# Mutating a minibinder against an archaeal FAS1 domain

A glutamate projects from a helix of the target, an archaeal FAS1 domain-containing protein, beside a patch of isoleucine, leucine and valine edged with lysines. An 87-residue minibinder lays its β-sheet across this site. All structures and binding outcomes here are computed, and none has been checked by experiment.

Target sequence: MENIKMLNIIEVTSKEGGFSTLLKAAKVAGLVDTLSNDGPFTLFAPTDDAFSKIPSETLKELLNEPEKLKKILEFHVVKGKIMTSAAKDMTEPMEVETLNGKKLKLDPFKHLINDEAQFVKPDVEADNGVIHIIDTVLMPS

Starting binder: NKFEIEKVIVFDPEKDENDELYIAAVFFKEIDDDGDVEEGRFFVFVENGEYDFVAGDGSEAFKKLYENEEVKKEVIEKIKEEIKKLQ

Here is the predicted structure of the unmutated complex.
């Protein structure tokens, strides 16, 4: 009998399509090991369209600054598996701590992450967590 | 120690044909002289014909695999075969 393994966050993201910039950035930032093997995580995954909103020279500079890029990408990652079903008991927006130590605001009433990003497709499950596809790159302040 | 490449899955995460990126998930086994098996998974990013082996788990098995040029060549050939299926 074939033993079928559920795909990890990197594999699911690769399979979904439209995340080439995120995946290249994860490689440059040295986060592929973390995102594929650790967890469970919640990843707020910006699409390639989301990255296109960043000026091309700014994105180019970030790809040449691995430590800064890592901080930005870690702002998209929260320890634990946060599914949209968790919102049913919420009465107000909540803040969650990301891997970079800064907090994100989750607002299920306005359907916004950090007051700036909207879900494109939430609750994409992976072996080591969950992926929420978003339309805007989250920038730590 | 022996290495067996168990499975290669190639993803094409591009929506746009102008940016040729493939990502391969490579599943392997390391079998030591006592018959003990260690399983591993790593990634190869294929961009513009360059194969960049990326440590997926940082294991000693991956380090040993990475030092084995014949196994790396086998991995690359299997990835090429899978890419042709996508084309």
């Amino acid at each position: 009998m074939e033993n079928i393994k559920m795909l990890n966050i990197i594999e699911v993201t690769s399979k979904e399509g439209g995340f080439s910039t995120l995946l290249k950035a994860a490689k440059v930032a040295g986060l592929v090991d973390t995102l594929s093997n650790d967890g469970p995580f919640t990843l707020f995954a910006p699409t390639d369209d989301a990255f296109s909103k960043i000026p091309s020279e700014t994105l180019k500079e970030l790809l040449n600054e691995p430590e800064k890029l890592k901080k930005i990408l870690e702002f998209h990652v929260v320890k634990g598996k946060i599914m949209t079903s968790a919102a049913k008991d919420m009465t107000e927006p909540m803040e969650v701590e990301t891997l970079n130590g800064k907090k994100l605001k989750l607002d299920p009433f306005k359907h916004l992450i950090n007051d700036e990003a909207q879900f494109v497709k939430p609750d994409v499950e992976a072996d080591n967590g969950v992926i929420h596809i978003i339309d805007t790159v989250l920038m730590p302040s | 120690n022996k290495f067996e490449i168990e499975k290669v899955i190639v993803f094409d995460p591009e929506k746009d044909e102008n940016d040729e990126l493939y990502i391969a998930a490579v599943f392997f086994k390391e079998i030591d002289d006592d018959g003990d098996v260690e399983e591993g998974r790593f990634f190869v990013f294929v961009e513009n014909g360059e194969y960049d082996f990326v440590a997926g788990d940082g294991s000693e098995a991956f380090k040993k695999l990475y030092e084995n040029e014949e196994v790396k060549k086998e991995v690359i050939e299997k990835i090429k075969e899978e890419i042709k299926k996508l084309q």

The glutamate is the target's Glu11, and the patch comprises its Ile10, Leu23 and Val32. Every mutation is made in the binder, and each variant is compared with its parent, the best design so far.

## Arginine 41 to alanine

The binder's Arg41, on strand 3, forms a salt bridge with target Glu11 but also lies near the like-charged target Lys5. What is the verdict on alanine here?

It is predicted to be highly detrimental, and no reliable bound structure emerges. Alanine cannot pair with a carboxylate, so the salt bridge probably matters more than the repulsion.

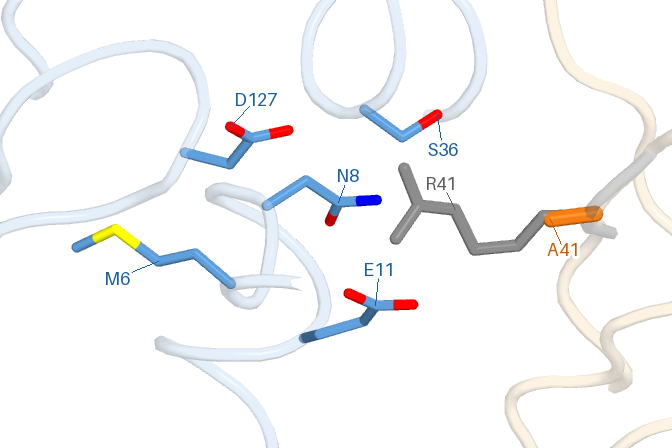
Arginine 41 (gray) to alanine (orange), overlaid on the parent's pose, with target residues including Asn8 and Glu11 in blue. Dashes in these pictures mark polar contacts in a single prediction; a bond that most other predictions lack is treated as absent in the text.

## Lysine 15 to glutamate, phenylalanine 43 to tyrosine, phenylalanine 45 to alanine

The binder's Lys15 rests against target Gly17 and Gly18. On strand 3, Phe43 covers target Ile10, Glu11, Val32 and Ser36, and Phe45 covers target Leu23, Lys27 and Val32. Can this variant out-bind the parent?

No, it is predicted to fall far short, and its placement is uncertain. Removing the Phe45 ring from a hydrophobic patch is a plausible cause, but the mutations cannot be judged separately.

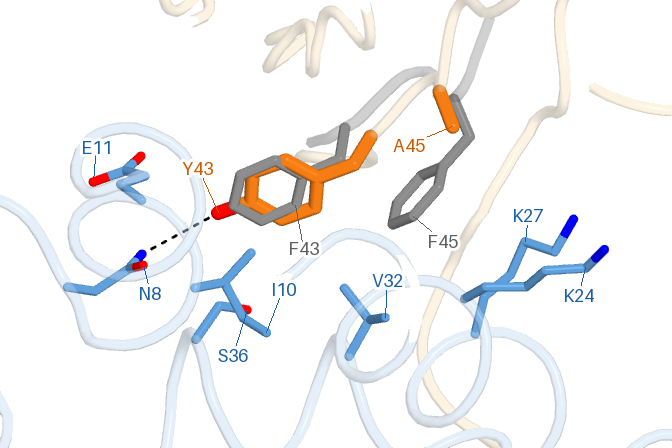
Phenylalanine 43 to tyrosine and phenylalanine 45 to alanine, with target Ile10, Glu11, Lys27 and Val32.

## Phenylalanine 11 to tyrosine, isoleucine 23 to lysine

The binder's Phe11, on strand 1, lies against target Glu11, Ser14 and Lys15, while its Ile23, on strand 2, meets target Leu23. How will these mutations affect complex formation?

It is predicted to be strongly disfavoured, with no dependable docking. Burying a lysine's charge against leucine is likely costly, though the tyrosine may contribute.

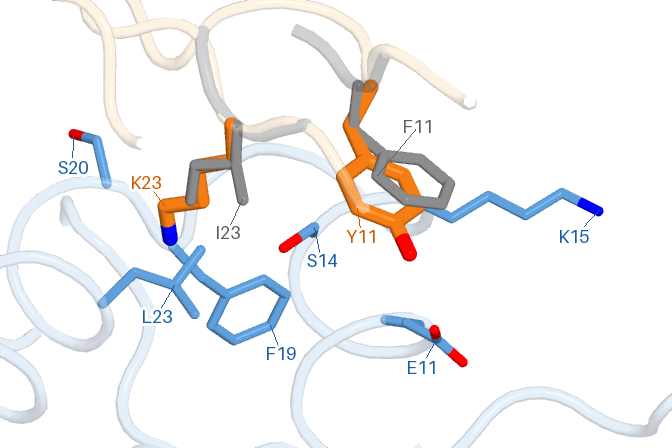
Phenylalanine 11 to tyrosine and isoleucine 23 to lysine, overlaid on the parent's pose, with target Glu11, Ser14, Lys15 and Leu23.

## Phenylalanine 43 to tyrosine

The binder's Phe43 sits where target Ile10 and Val32 meet the polar Glu11 and Ser36. Would tyrosine alone make binding worse or better?

Better, by prediction, and this variant becomes the parent. The ring keeps its contacts and adds hydrogen bonds to target Asn8 and Glu11. Tyrosine seems to suit the border between oily and polar surfaces, which points to the other mutations in the earlier triple variant.

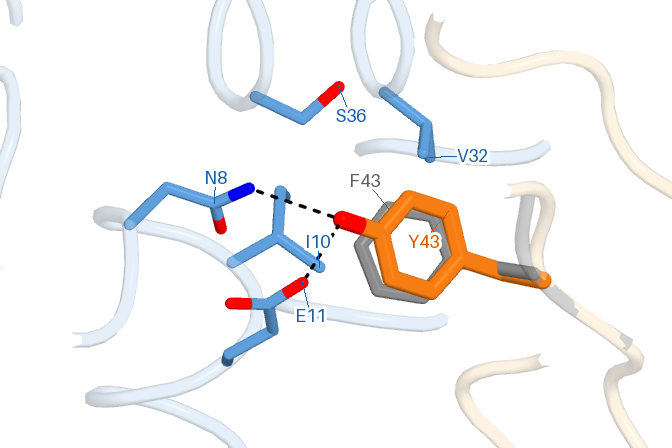
Phenylalanine 43 to tyrosine, with target Asn8, Ile10, Glu11, Val32 and Ser36.

## Glutamate 14 to valine

The binder's Glu14, on strand 1, touches target Ser20 and hydrogen-bonds to it. With valine, does the binder bind more or less avidly?

Less avidly, the prediction suggests, so the parent stays. Valine still touches Ser20, without the hydrogen bond. The binder's Pro13 loses its backbone bond to target Gly18 and its contact with target Leu23, and binder Lys15 leaves target Gly17. A β-branched residue beside proline may unsettle this stretch.

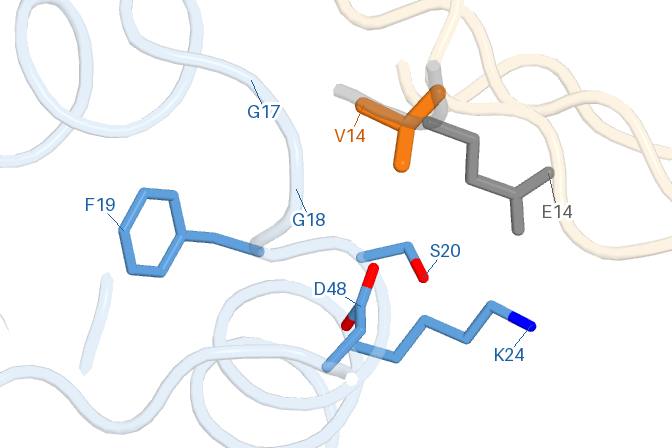
Glutamate 14 to valine, with target Gly17, Gly18 and Ser20.

## Proline 13 to valine, alanine 55 to proline

In the parent, Pro13 makes backbone hydrogen bonds to target Gly18 and Phe19 and touches target Ser20 and Leu23. The binder's Ala55, in a loop, grazes target Val32 and Asp33. What is the verdict on this pair?

It is predicted to be beneficial, and both mutations are carried forward. Val13 gives up the backbone bonds but nestles against target Ser14, Ser20 and Leu23, while Pro55 remains peripheral. Binder Asp57 gains contact with target Asn37, and binder Lys15 loses target Gly17. Snugger strand packing or a stiffer loop could be responsible.

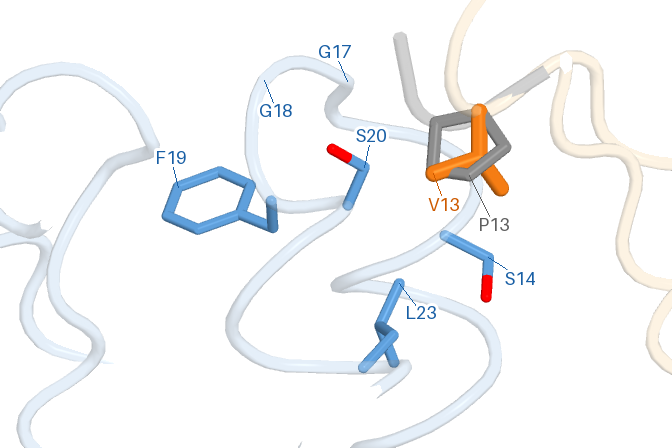
Proline 13 to valine, with target Ser14, Gly18, Ser20 and Leu23.

## Glutamate 39 to alanine, phenylalanine 45 to valine, proline 55 to aspartate

The binder's Glu39 has no lasting target contact, Phe45 spans target Leu23, Lys27 and Val32, and Pro55 brushes target Val32 and Asp33. Can this variant out-bind the parent?

No, its predicted binding is far weaker. Val45 reaches only target Lys27, and Asp55 brings negative charge near target Asp33. Binder Tyr43 also loses target Ile10, and binder Val54 loses target Lys27. Thinner packing and repulsion may both count.

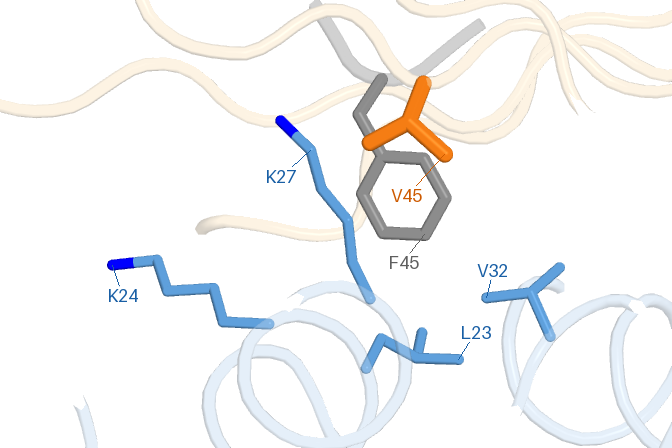
Phenylalanine 45 to valine, with target Leu23, Lys27 and Val32.

## Leucine 21 to arginine, arginine 41 to glutamate

The binder's Leu21, on strand 2, lies against target Ser20 and Lys24, and Arg41 pairs with target Glu11. What happens to complex formation?

It is predicted to be heavily disfavoured. Arg21 trades its packing for a hydrogen bond to target Ser20. Glu41 forms a salt bridge with target Lys5 but faces the like charge of target Glu11, against which binder Tyr43 no longer packs. Together with the alanine result, this suggests position 41 needs positive charge, although Arg21 may share the blame.

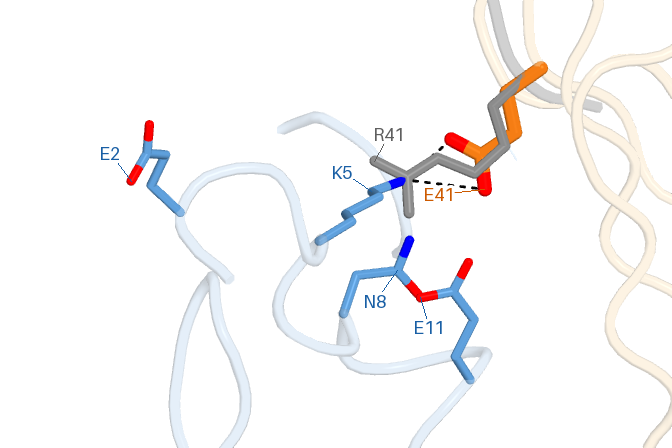
Arginine 41 to glutamate, with target Lys5 and Glu11.

## Glutamate 39 to glutamine

The binder's Glu39, on strand 3, has no consistent partner on the target. Would glutamine make binding worse or better?

Neither, according to the prediction, and the parent is kept. Glutamine finds no partner either, so this charge probably matters little.

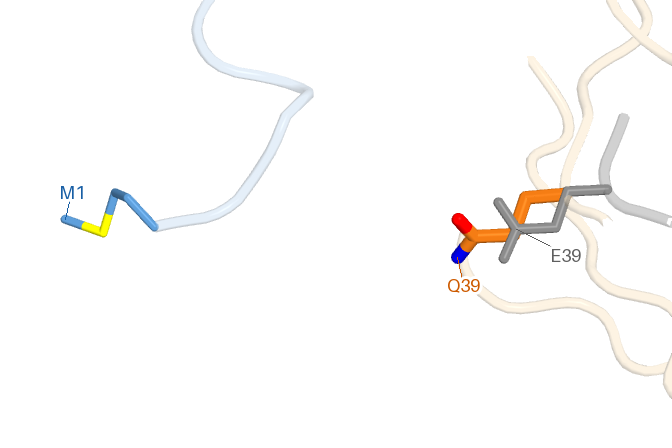
Glutamate 39 to glutamine, with target Met1.

## Alanine 25 to tyrosine

The binder's Ala25, on strand 2, only skims target Glu11. With tyrosine, does the binder bind more or less avidly?

Much less avidly, in the model. Tyr25 packs against target Glu11 and hydrogen-bonds to it, yet binder Asp52 loses packing with target Lys27, and binder Asp57 with target Asn37. The bulky ring may shift the sheet, spoiling distant contacts.

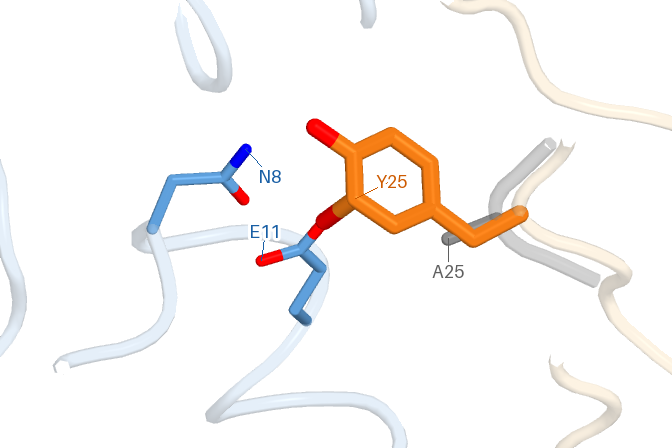
Alanine 25 to tyrosine, with target Asn8 and Glu11.

## Glutamate 14 to leucine, alanine 25 to valine, phenylalanine 45 to serine

The binder's Glu14 touches target Ser20 near the like-charged target Asp48. Ala25 skims target Glu11, and Phe45 covers target Leu23, Lys27 and Val32. What is the verdict?

The combination is predicted to be very detrimental. Leu14 keeps the Ser20 contact. Val25 presses on target Glu11, which binder Phe11 no longer touches, and binder Asp57 leaves target Asn37. Ser45 hydrogen-bonds to target Lys27 but abandons the hydrophobic patch. Crowding at 25 and the missing ring at 45 are both plausible causes.

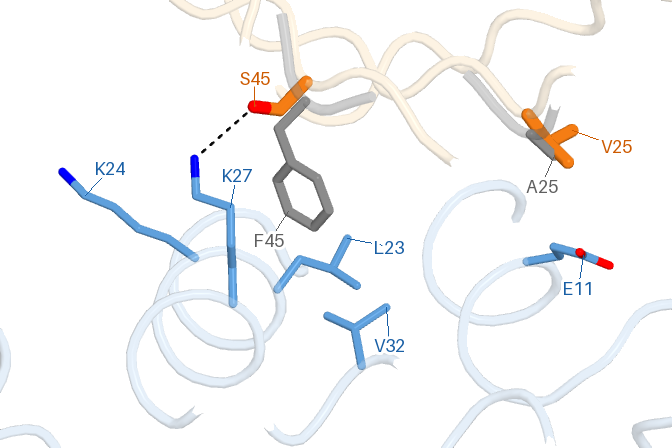
Phenylalanine 45 to serine and alanine 25 to valine, with target Glu11, Leu23, Lys27 and Val32.

## Glutamate 6 to aspartate, aspartate 19 to leucine

The binder's Glu6 makes no regular target contact, while Asp19, on strand 2, forms a salt bridge with target Lys24. Can this variant out-bind the parent?

No, it is predicted to tie, so the parent stands. Asp6 stays unengaged, Leu19 grazes target Ser20 and Lys24, and binder Gly56 and Asp57 lose their hold on target Asn37. The salt bridge seems dispensable, perhaps because it is exposed to water.

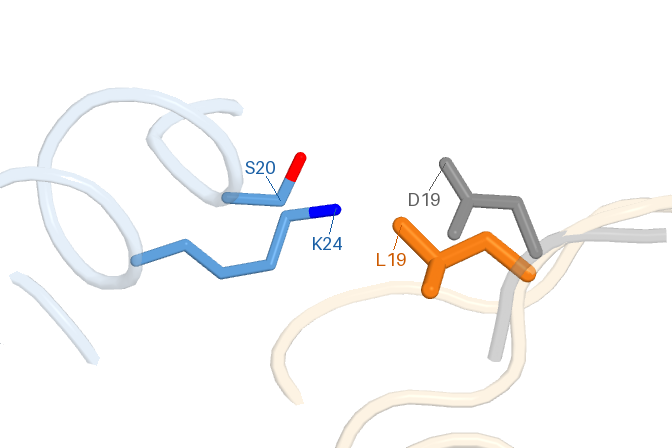
Aspartate 19 to leucine, with target Ser20 and Lys24.

## Asparagine 1 to serine, glutamate 14 to leucine, aspartate 57 to serine

The binder's Asn1 has no steady partner, Glu14 touches target Ser20 near target Asp48, and the loop residue Asp57 rests on target Asn37. How does complex formation respond?

It is predicted to be favoured, and this variant becomes the parent. Leu14 keeps the Ser20 contact without a negative charge near Asp48. Ser1 stays unengaged, Ser57 only brushes target Asn37, and binder Asp52 loses packing with target Lys27. Relief of repulsion may help, but leucine is not tested alone, and valine, also uncharged, fares worse in an earlier parent containing Pro13.

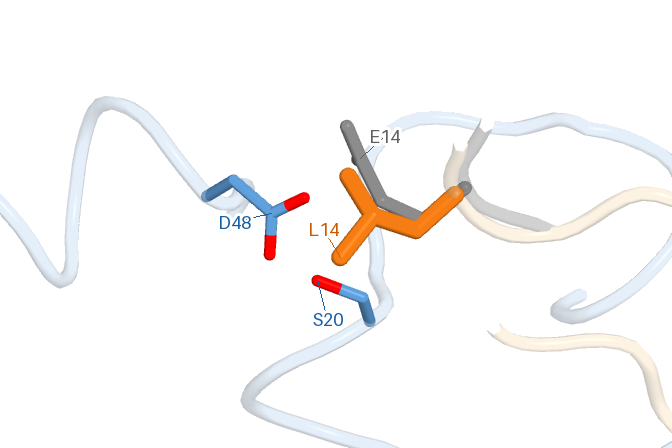
Glutamate 14 to leucine, with target Ser20 and Asp48.

## Lysine 7 to glutamate, aspartate 34 to asparagine, glutamate 67 to leucine

The binder's Lys7 on strand 1, Asp34 in a loop and Glu67 on a helix all lack stable target contacts. Would these mutations make binding worse or better?

Neither, as computed, and they are not kept. Glu7 just reaches target Lys5 and the others remain unengaged, probably too remote to matter.

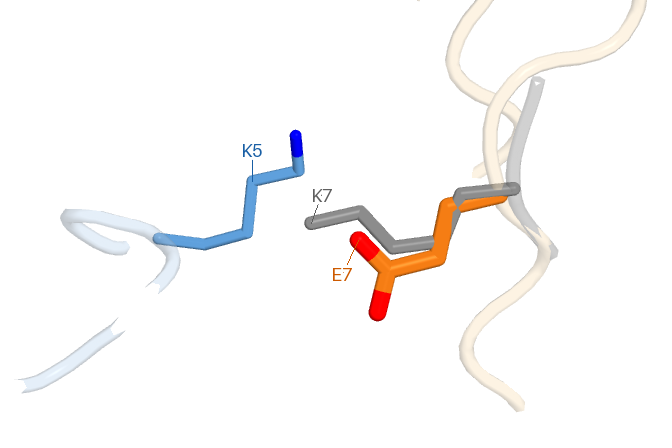
Lysine 7 to glutamate, with target Lys5.

## Valine 54 to serine

The binder's Val54, on strand 4, packs against target Lys27 and Val32. With serine, does the binder bind more or less avidly?

Less avidly, the prediction indicates. Serine maintains neither contact, and is probably too small and polar to cover the valine and the lysine's hydrocarbon stem.

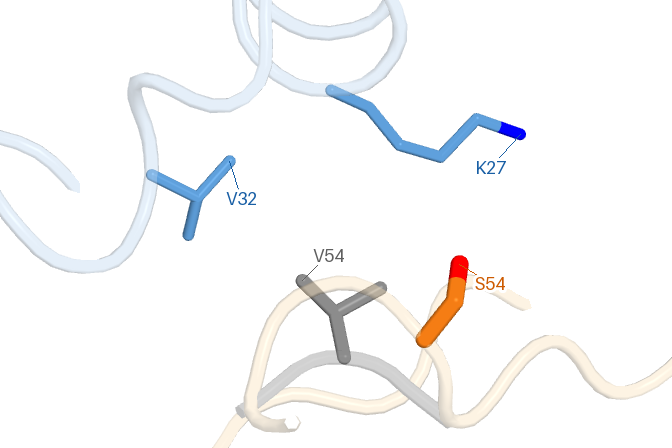
Valine 54 to serine, with target Lys27 and Val32.

## Lysine 7 to glutamate, aspartate 36 to phenylalanine

Neither the binder's Lys7 nor its Asp36, on strand 3, steadily engages the target. What is the verdict on this pair?

It is predicted to be neutral, and the parent remains. Glu7 lies near the like-charged target Glu2 with no evident cost, and Phe36 finds nothing on the target to pack against.

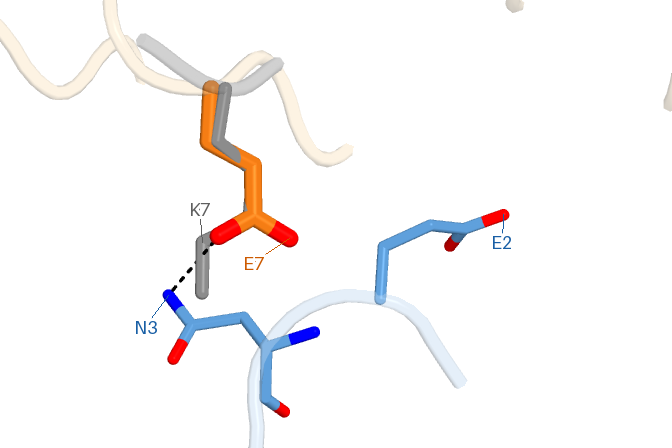
Lysine 7 to glutamate, with target Glu2 and Asn3.

## What this target wants

The best design carries Ser1, Val13, Leu14, Tyr43, Pro55 and Ser57. Its interface is modelled with confidence, and it is predicted to bind far better than the starting binder.

Final binder: SKFEIEKVIVFDVLKDENDELYIAAVFFKEIDDDGDVEEGRFYVFVENGEYDFVPGSGSEAFKKLYENEEVKKEVIEKIKEEIKKLQ

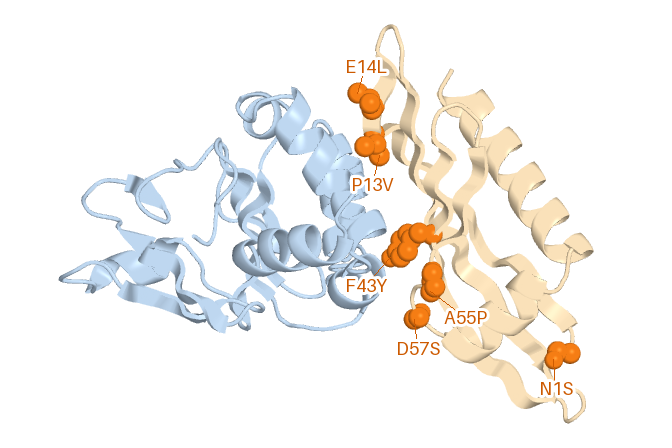
The final complex, with the target pale blue, the binder pale orange and mutated side chains as orange spheres.

The predictions favour a binder that surrounds target Glu11, with arginine at 41 for the salt bridge and tyrosine at 43 to pack and hydrogen-bond there and to reach target Asn8. Binder position 25 appears best left small.

They also favour hydrophobic cover for target Leu23, Val32 and the stem of Lys27, supplied by the binder's Val13, Ile23, Phe45 and Val54. Binder Phe11, Leu14 and Leu21 extend the packing, though Val54 alone among these residues is replaced singly. At the rim, binder Glu47 and Asp52 pair with target Lys24 and Lys27.

The predictions argue against losing the positive charge at 41, adding bulk at 25 or putting serine at 54. Less directly, they warn against shrinking 45, burying charge at 23 or placing an acid at 55. New hydrogen bonds need not repay lost packing, and mutations away from the interface appear to offer little.